An exposed sheet that mixes hydrophobic and charged side chains poses a chemical problem: a binder must cover the nonpolar patches without stripping water from polar groups that it cannot pair. The minor capsid protein presents such a site, with leucine, isoleucine and phenylalanine lying among acidic residues and flanking loops. The binder is a nanobody. All structures described here are computed models of the complex, and all outcomes are predictions drawn from them rather than measurements.

Target sequence: MDTKQLDLDDRLADFFDKETGGTIMLGHMPENGQVSLLQDPGSAPTGAPYFNGNEPMSMQYEVLCSTQDYLTARQLLSPIANAISKISGETVQSQNGTFTCDHAEVTGFPFNQLVDTSGKMFWITNFIVYIDLIREE

Starting nanobody: ELQLVESGGGLVQAGGSLTVSCAASGFTHDFTLQGWSRQAPGKERELVAAILRSGFIIYADTVKGRFTISRDNAKNTLYLQMNSLKPEDTAMYYCAKSVIEDGIAKWYWGQGTQVTVSG

This is the structural model for those sequences.
Amino acid sequence: MDTKQLDLDDRLADFFDKETGGTIMLGHMPENGQVSLLQDPGSAPTGAPYFNGNEPMSMQYEVLCSTQDYLTARQLLSPIANAISKISGETVQSQNGTFTCDHAEVTGFPFNQLVDTSGKMFWITNFIVYIDLIREE
Amino acid sequence: ELQLVESGGGLVQAGGSLTVSCAASGFTHDFTLQGWSRQAPGKERELVAAILRSGFIIYADTVKGRFTISRDNAKNTLYLQMNSLKPEDTAMYYCAKSVIEDGIAKWYWGQGTQVTVSG
């Protein structure tokens, strides 16, 4: 009756921190010059469960950046987009045995510039990570 | 075909409340972002509120605590509840939504609904 929490979010944040030299925020509104990783609804099985009970899943994510200018937004998001292309079972590994990673793909390149009256910009990049959920019985 | 239609604007006295809504039709994709912007005469269009696909909500500092954005995905409708309205809130309010089509972000805008707050 041991329930382990899926640690994919933490491992993605660790990987992005390593690849970009920055600190990615998990699930928090970013302050100026920060980047946050957010899990989206709509994560879903990509096929039938395997014979051993493991389940292939697509896990939807977005990256939200808050900046004061366009150039800074591109400088913050470009390394993230590049890092997404490197996501694999070798680069992103569960530390508690809850998943194995296959790959990821960008589903939406950096876009959606929202500007408030102070000139603060918000930028979004969407991506999907494909994993196998490991079920313990 | 693909349409965003705002409604619910009008005249209201300062301190009053108003709800504007945005109905979407013809869309087959999930929205990655849904939000409200506003533009007063002679001013630049500015963000009011947005809901990200993740459910995260962004408000402009000038409306925090007074405005509430919400959505009904079953009805494909986005709402903005505006309370404690001030004359400074007078503007044309635009609904905006984005989708990703073939890996490219595409924006759709409504025609706007006028909100006028008299002091």

Residues are numbered sequentially along each chain, not by an antibody scheme. At the start, the nanobody's CDR2 lies against target Leu38, Asp40, Glu62 and Leu64, its framework meets target residues 114 to 117, and CDR3 reaches target residues 107 to 112. Each step makes one or more swaps in the running best nanobody and is compared with it.

Step 1 swaps Ile100 to Gln in CDR3, and predicted binding is essentially unchanged. Isoleucine rests against target Thr107, Gly108 and Phe111, whereas glutamine keeps only Gly108. Elsewhere, binder Arg53 gains a backbone hydrogen bond to target Glu62 and binder Leu33 leaves target Ile124, so gains and losses may cancel. The starting design remains the running best.

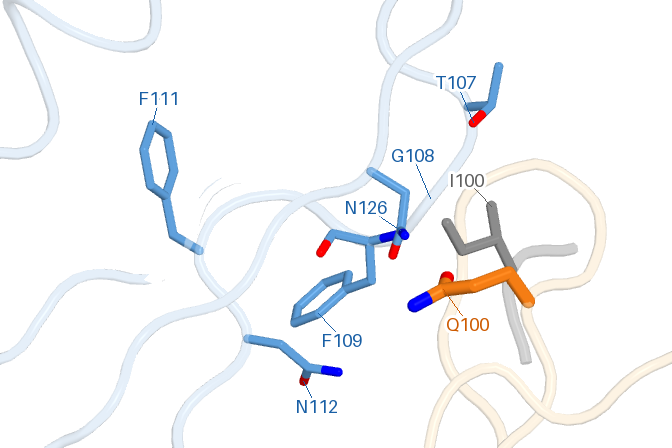
Ile100 to Gln, with the old side chain gray, the new one orange, and target residues including Thr107, Gly108 and Phe111 blue. Dashes in these pictures mark polar contacts in a single prediction; the description keeps to bonds found in a majority of the models.

Step 2, Leu33 to Arg in CDR1, gives a poorer predicted binder and is set aside. Leucine contacts target Leu114 and Ile124, while the arginine variant cannot be placed reliably. A long, charged side chain probably suits these nonpolar neighbours badly.

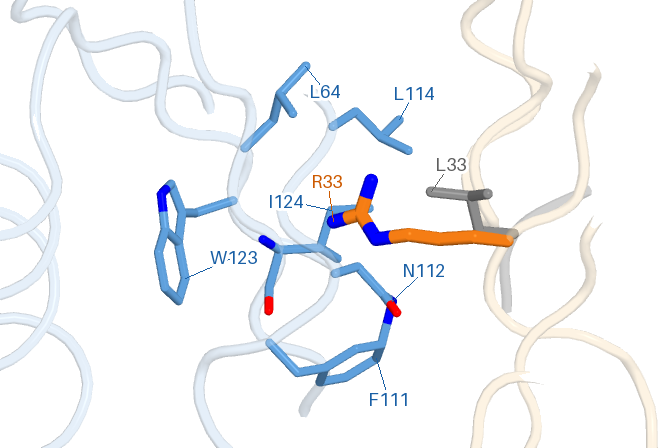
Leu33 to Arg, overlaid on the earlier pose, near target Asn112, Leu114 and Ile124.

Step 3 combines Ser54 to Asp and Phe56 to Asn in CDR2 with Ser98 to Thr in CDR3, and predicted binding is reduced. Beforehand, Ser54 hydrogen-bonds to target Asp40 and Glu62, Phe56 covers target Gly27, His28, Met29 and Leu38, and Ser98 only grazes the target. The variant has no dependable pose and is dropped. An added carboxylate beside two acids and the loss of nonpolar cover are both plausible causes, but neither is isolated.

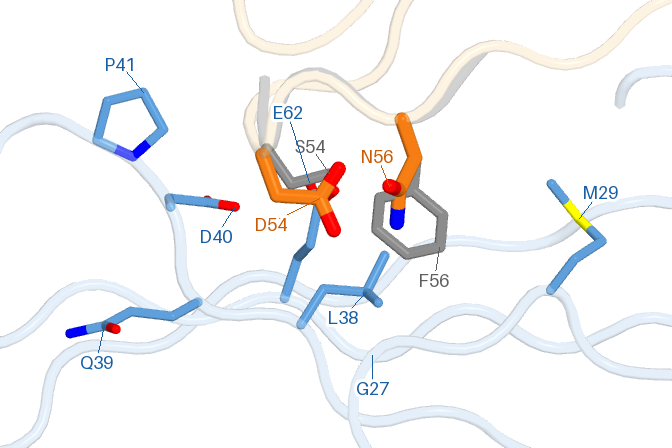
Phe56 to Asn and Ser54 to Asp, overlaid on the earlier pose, near target Met29, Leu38, Asp40 and Glu62.

In step 4, Phe56 to Leu leaves predicted binding about the same. Leucine gives up target Gly27 and His28 but holds Met29 and Leu38, which suggests that covering this hydrophobic pair matters more than having an aromatic ring. The running best keeps phenylalanine.

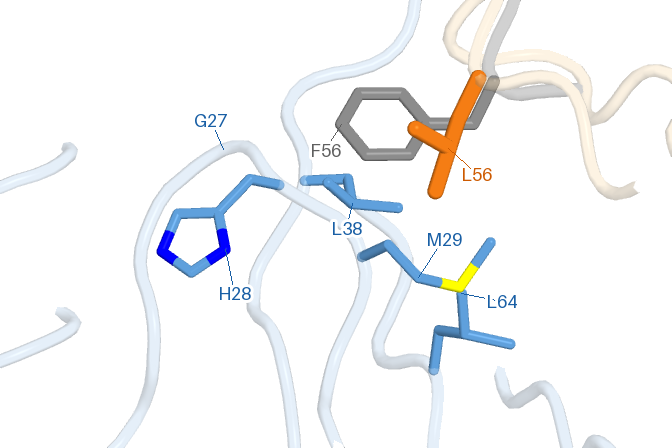
Phe56 to Leu beside target Gly27, His28, Met29 and Leu38.

Step 5 swaps Trp107 to Thr in CDR3, and the modelled interface improves. Tryptophan lies against target Asn112 and hydrogen-bonds to it; threonine bonds to target Gln113 instead. Binder Ala50 also comes into contact with target Leu114, while binder Leu33 loses target Ile124. The smaller polar residue may let the nanobody settle differently on this strand. This design becomes the running best.

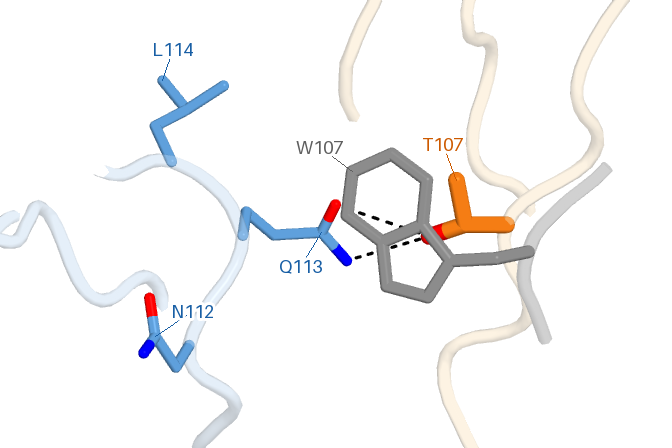
Trp107 to Thr beside target Asn112, Gln113 and Leu114.

Step 6, Arg53 to Val in CDR2, is predicted to impair binding severely. Arginine lies along target Asp40 and Pro41 and hydrogen-bonds to target Gln60, and with valine the model finds no convincing arrangement. Valine lacks the reach, hydrogen-bond donors and positive charge that probably suit this acidic area. Arginine stays.

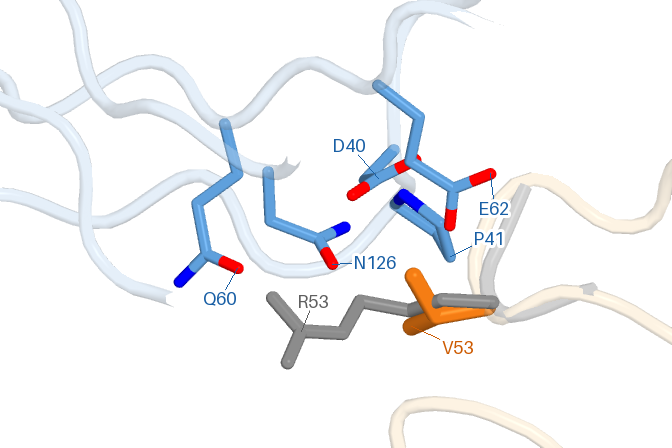
Arg53 to Val near target Asp40, Pro41, Gln60 and Glu62.

With Ala50 to Tyr in CDR2, step 7 makes the modelled interaction stronger. Both residues touch target Leu114, but the ring presumably covers more of it. In the binder's framework, Glu46 gains a hydrogen bond to the backbone of target Thr117, and Leu47 gains contact with target Val115. Binder Leu33 meanwhile loses target Gln113 and Leu114, and binder Arg53 loses target Pro41. Tyr50 is carried forward with Thr107.

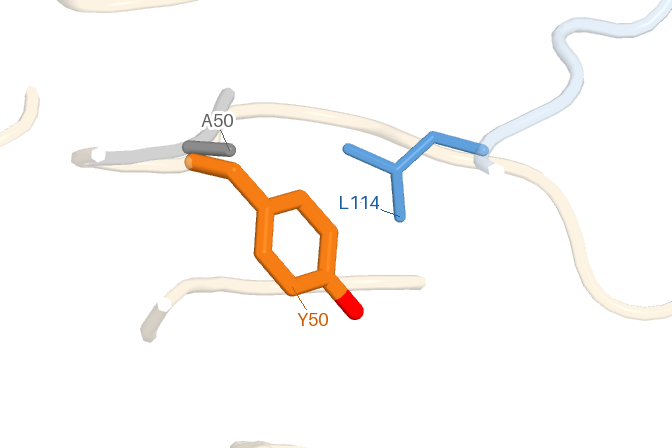
Ala50 to Tyr beside target Leu114.

Step 8 repeats Ile100 to Gln on this background, and the modelled interface deteriorates. Either side chain contacts target Thr107, so the local contacts do not explain the result. Hydrogen bonds lost elsewhere may contribute, from binder Glu46 to target Thr117 and from the backbone of binder Ser54 to target Glu62. The swap is not kept.

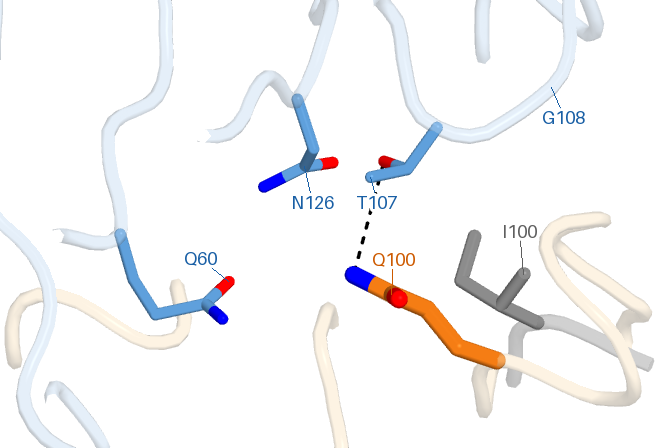
Ile100 to Gln near target Gln60, Thr107, Gly108 and Asn126.

Step 9 joins Phe56 to Met, Ile100 to Gln and Ile104 to Gln, and the result is a better predicted binder. Methionine retains target His28, Met29 and Leu38, losing Gly27. Gln100 still touches target Thr107 and now hydrogen-bonds to the backbone of Thr107 and Gly108, which an isoleucine side chain cannot do. Position 104 in CDR3 skims target Phe109 before and after, and binder Arg53 gains a backbone hydrogen bond to target Glu62. Gln100 alone gives no benefit in steps 1 and 8, so its new bonds may depend on the accompanying swaps, and credit belongs to the set. All three enter the running best.

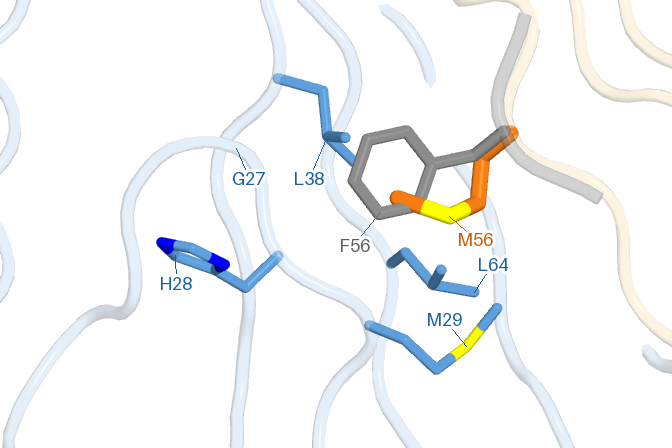
Phe56 to Met beside target Gly27, His28, Met29 and Leu38.

In step 10, Met56 to Ile, Gly103 to His and Gln104 to Leu together weaken the modelled interaction. Isoleucine keeps target Met29 and Leu38 but loses His28. Gly103 in CDR3 shares a main-chain hydrogen bond with target Phe109, whereas histidine merely brushes target Val106. Position 104 stays peripheral, and binder Gln100 loses its bond to target Gly108. Replacing glycine may reshape the loop, although the effects cannot be separated. None of the swaps is retained.

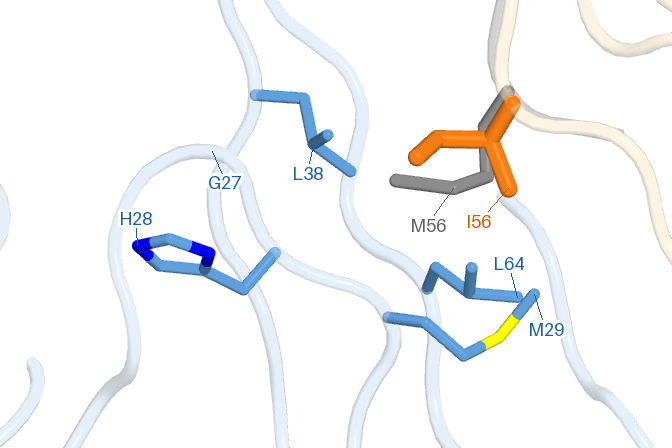
Met56 to Ile beside target His28, Met29 and Leu38.

Step 11 swaps Leu52 to Gly in CDR2, and predicted binding is greatly reduced. Leucine sits against target Glu62, Leu64 and Ile124; without it, the nanobody's placement becomes uncertain. Removing the side chain probably leaves a central hydrophobic patch uncovered. Leu52 remains.

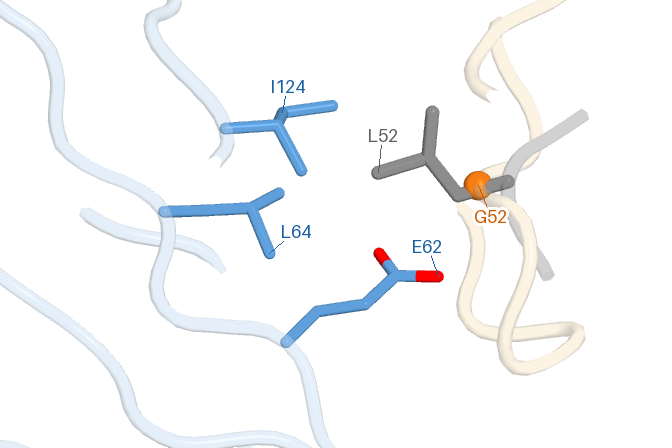
Leu52 to Gly beside target Glu62, Leu64 and Ile124.

Ser54 to Met, in step 12, yields a much poorer predicted binder. Serine bonds to target Glu62 through its hydroxyl, and to target Asp40 and Glu62 through its backbone. Methionine touches target Leu38 and Asp40 but preserves only the backbone bond to Glu62. A new contact between binder Ile58 and target Leu64 apparently cannot replace the polar network, and serine is kept.

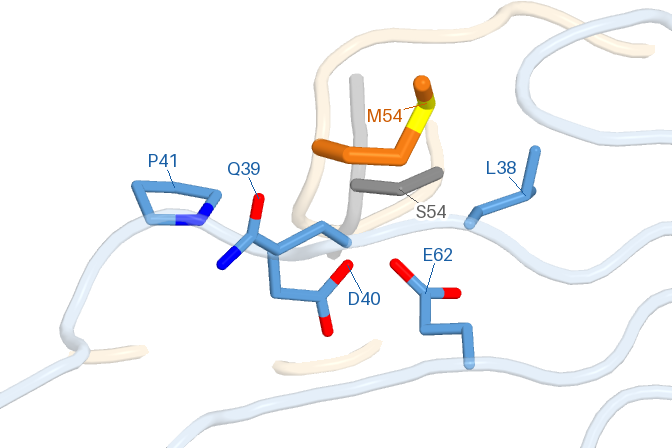
Ser54 to Met near target Leu38, Asp40 and Glu62.

Step 13 returns Tyr50 to Ala, and the modelled interface deteriorates sharply. Alanine scarcely reaches target Leu114, on which the ring rests. Also lost are the contact of binder Leu33 with target Asn112, the backbone bond of binder Arg53 to target Glu62, and a salt bridge from binder Asp61 to target Lys120. Tyrosine, which stays, seems to help seat the wider interface.

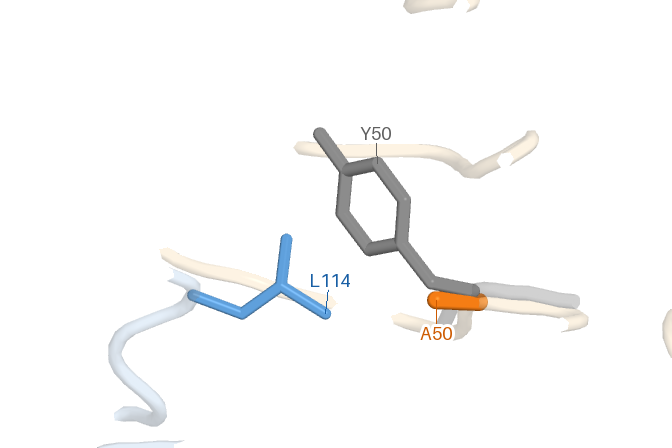
Tyr50 to Ala beside target Leu114.

Step 14 combines Leu33 to Tyr, Tyr50 to Ala and Met56 to Val, and the modelled interaction gets far weaker. Position 33 trades target Asn112 and Ile124 for Gln113, Ala50 makes no lasting contact, and Val56 reaches only target Leu38. Binder Ile58 gains target Met29, but binder Glu46 and Asp61 lose interactions with target Asp116, Thr117 and Lys120. Given step 13, losing Tyr50 could suffice to explain the result. The set is discarded.

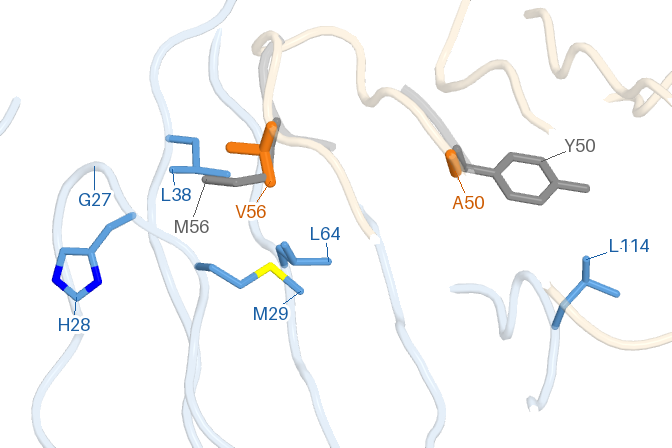
Met56 to Val and Tyr50 to Ala, with target His28, Met29, Leu38 and Leu114.

Step 15, Ile57 to Val in CDR2, is predicted to impair binding. Both residues make only glancing contact with target Met29, which does not explain the difference. Binder Glu46 loses its contact with target Asp116 and its hydrogen bonds to target Thr117, suggesting an indirect effect. Isoleucine is retained.

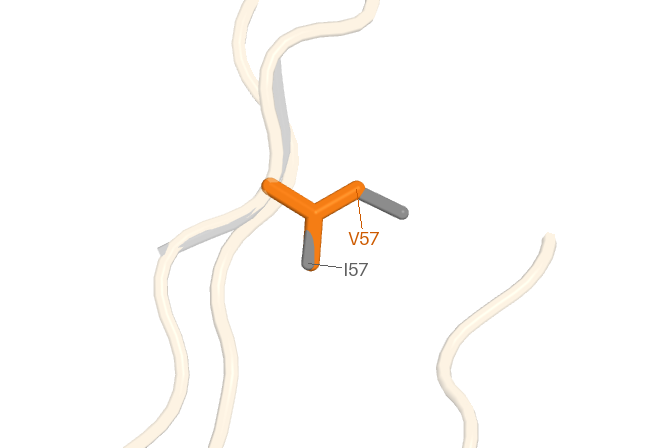
Ile57 to Val, with no target residue close enough to be drawn.

In step 16, Leu52 to Lys greatly reduces predicted binding and is not adopted. Leucine's contacts with target Glu62, Leu64 and Ile124 give way to a complex that cannot be modelled with confidence. Lysine could in principle pair with Glu62, but together with the glycine result, this points to a need for nonpolar bulk.

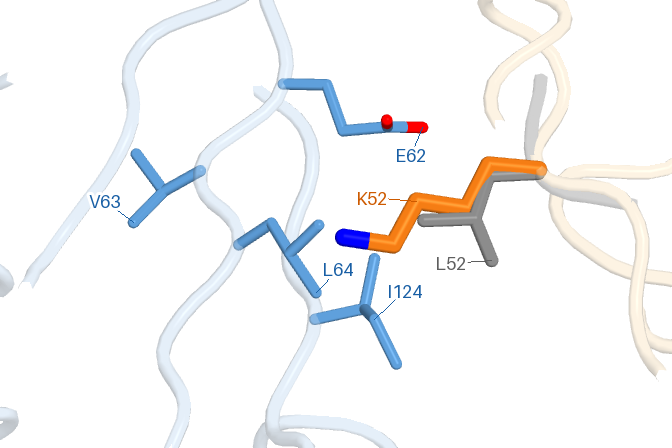
Leu52 to Lys, overlaid on the earlier pose, near target Glu62, Leu64 and Ile124.

The best design overall is that of step 9, carrying Ala50 to Tyr, Phe56 to Met, Ile100 to Gln, Ile104 to Gln and Trp107 to Thr. It is a far better predicted binder than the start, and its interface is modelled with confidence.

Final nanobody: ELQLVESGGGLVQAGGSLTVSCAASGFTHDFTLQGWSRQAPGKERELVAYILRSGMIIYADTVKGRFTISRDNAKNTLYLQMNSLKPEDTAMYYCAKSVQEDGQAKTYWGQGTQVTVSG

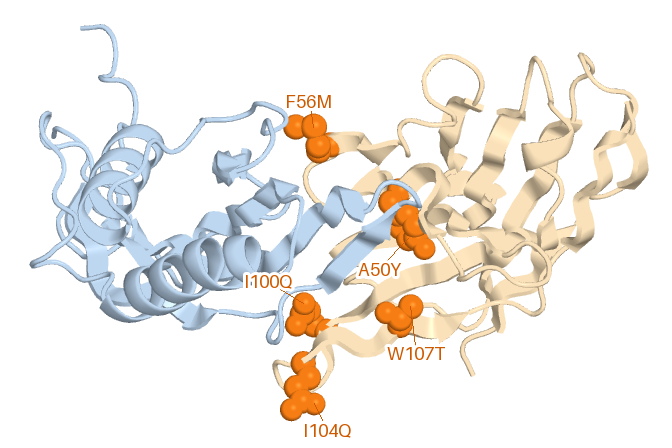
The final complex, with the target pale blue, the binder pale orange and side chains that differ from the start as orange spheres.

For this target, the predictions favor an interface built around CDR2. Binder position 50 benefits from a large ring over target Leu114, and position 52 from an aliphatic side chain against target Leu64 and Ile124. Near target Asp40 and Glu62, they favor a long cationic residue at 53 and a small hydroxyl at 54. Position 56 accepts phenylalanine, leucine or methionine over target Met29 and Leu38.

Around this core, the predictions favor a small polar residue at 107. They favor glutamine at 100 only in the combination where it bonds to the target backbone, with Gly103 pairing with target Phe109. Binder framework residues Glu46, Leu47 and Asp61 engage the target from Leu114 to Phe122, although no swap tests them. The changes to avoid are positive charge at 33 or 52, shrinking residues 50, 52, 53 or 57, and nonpolar bulk at 54. An acid at 54 and a bulky residue at 103 are also suspect, on the weaker evidence of combined swaps.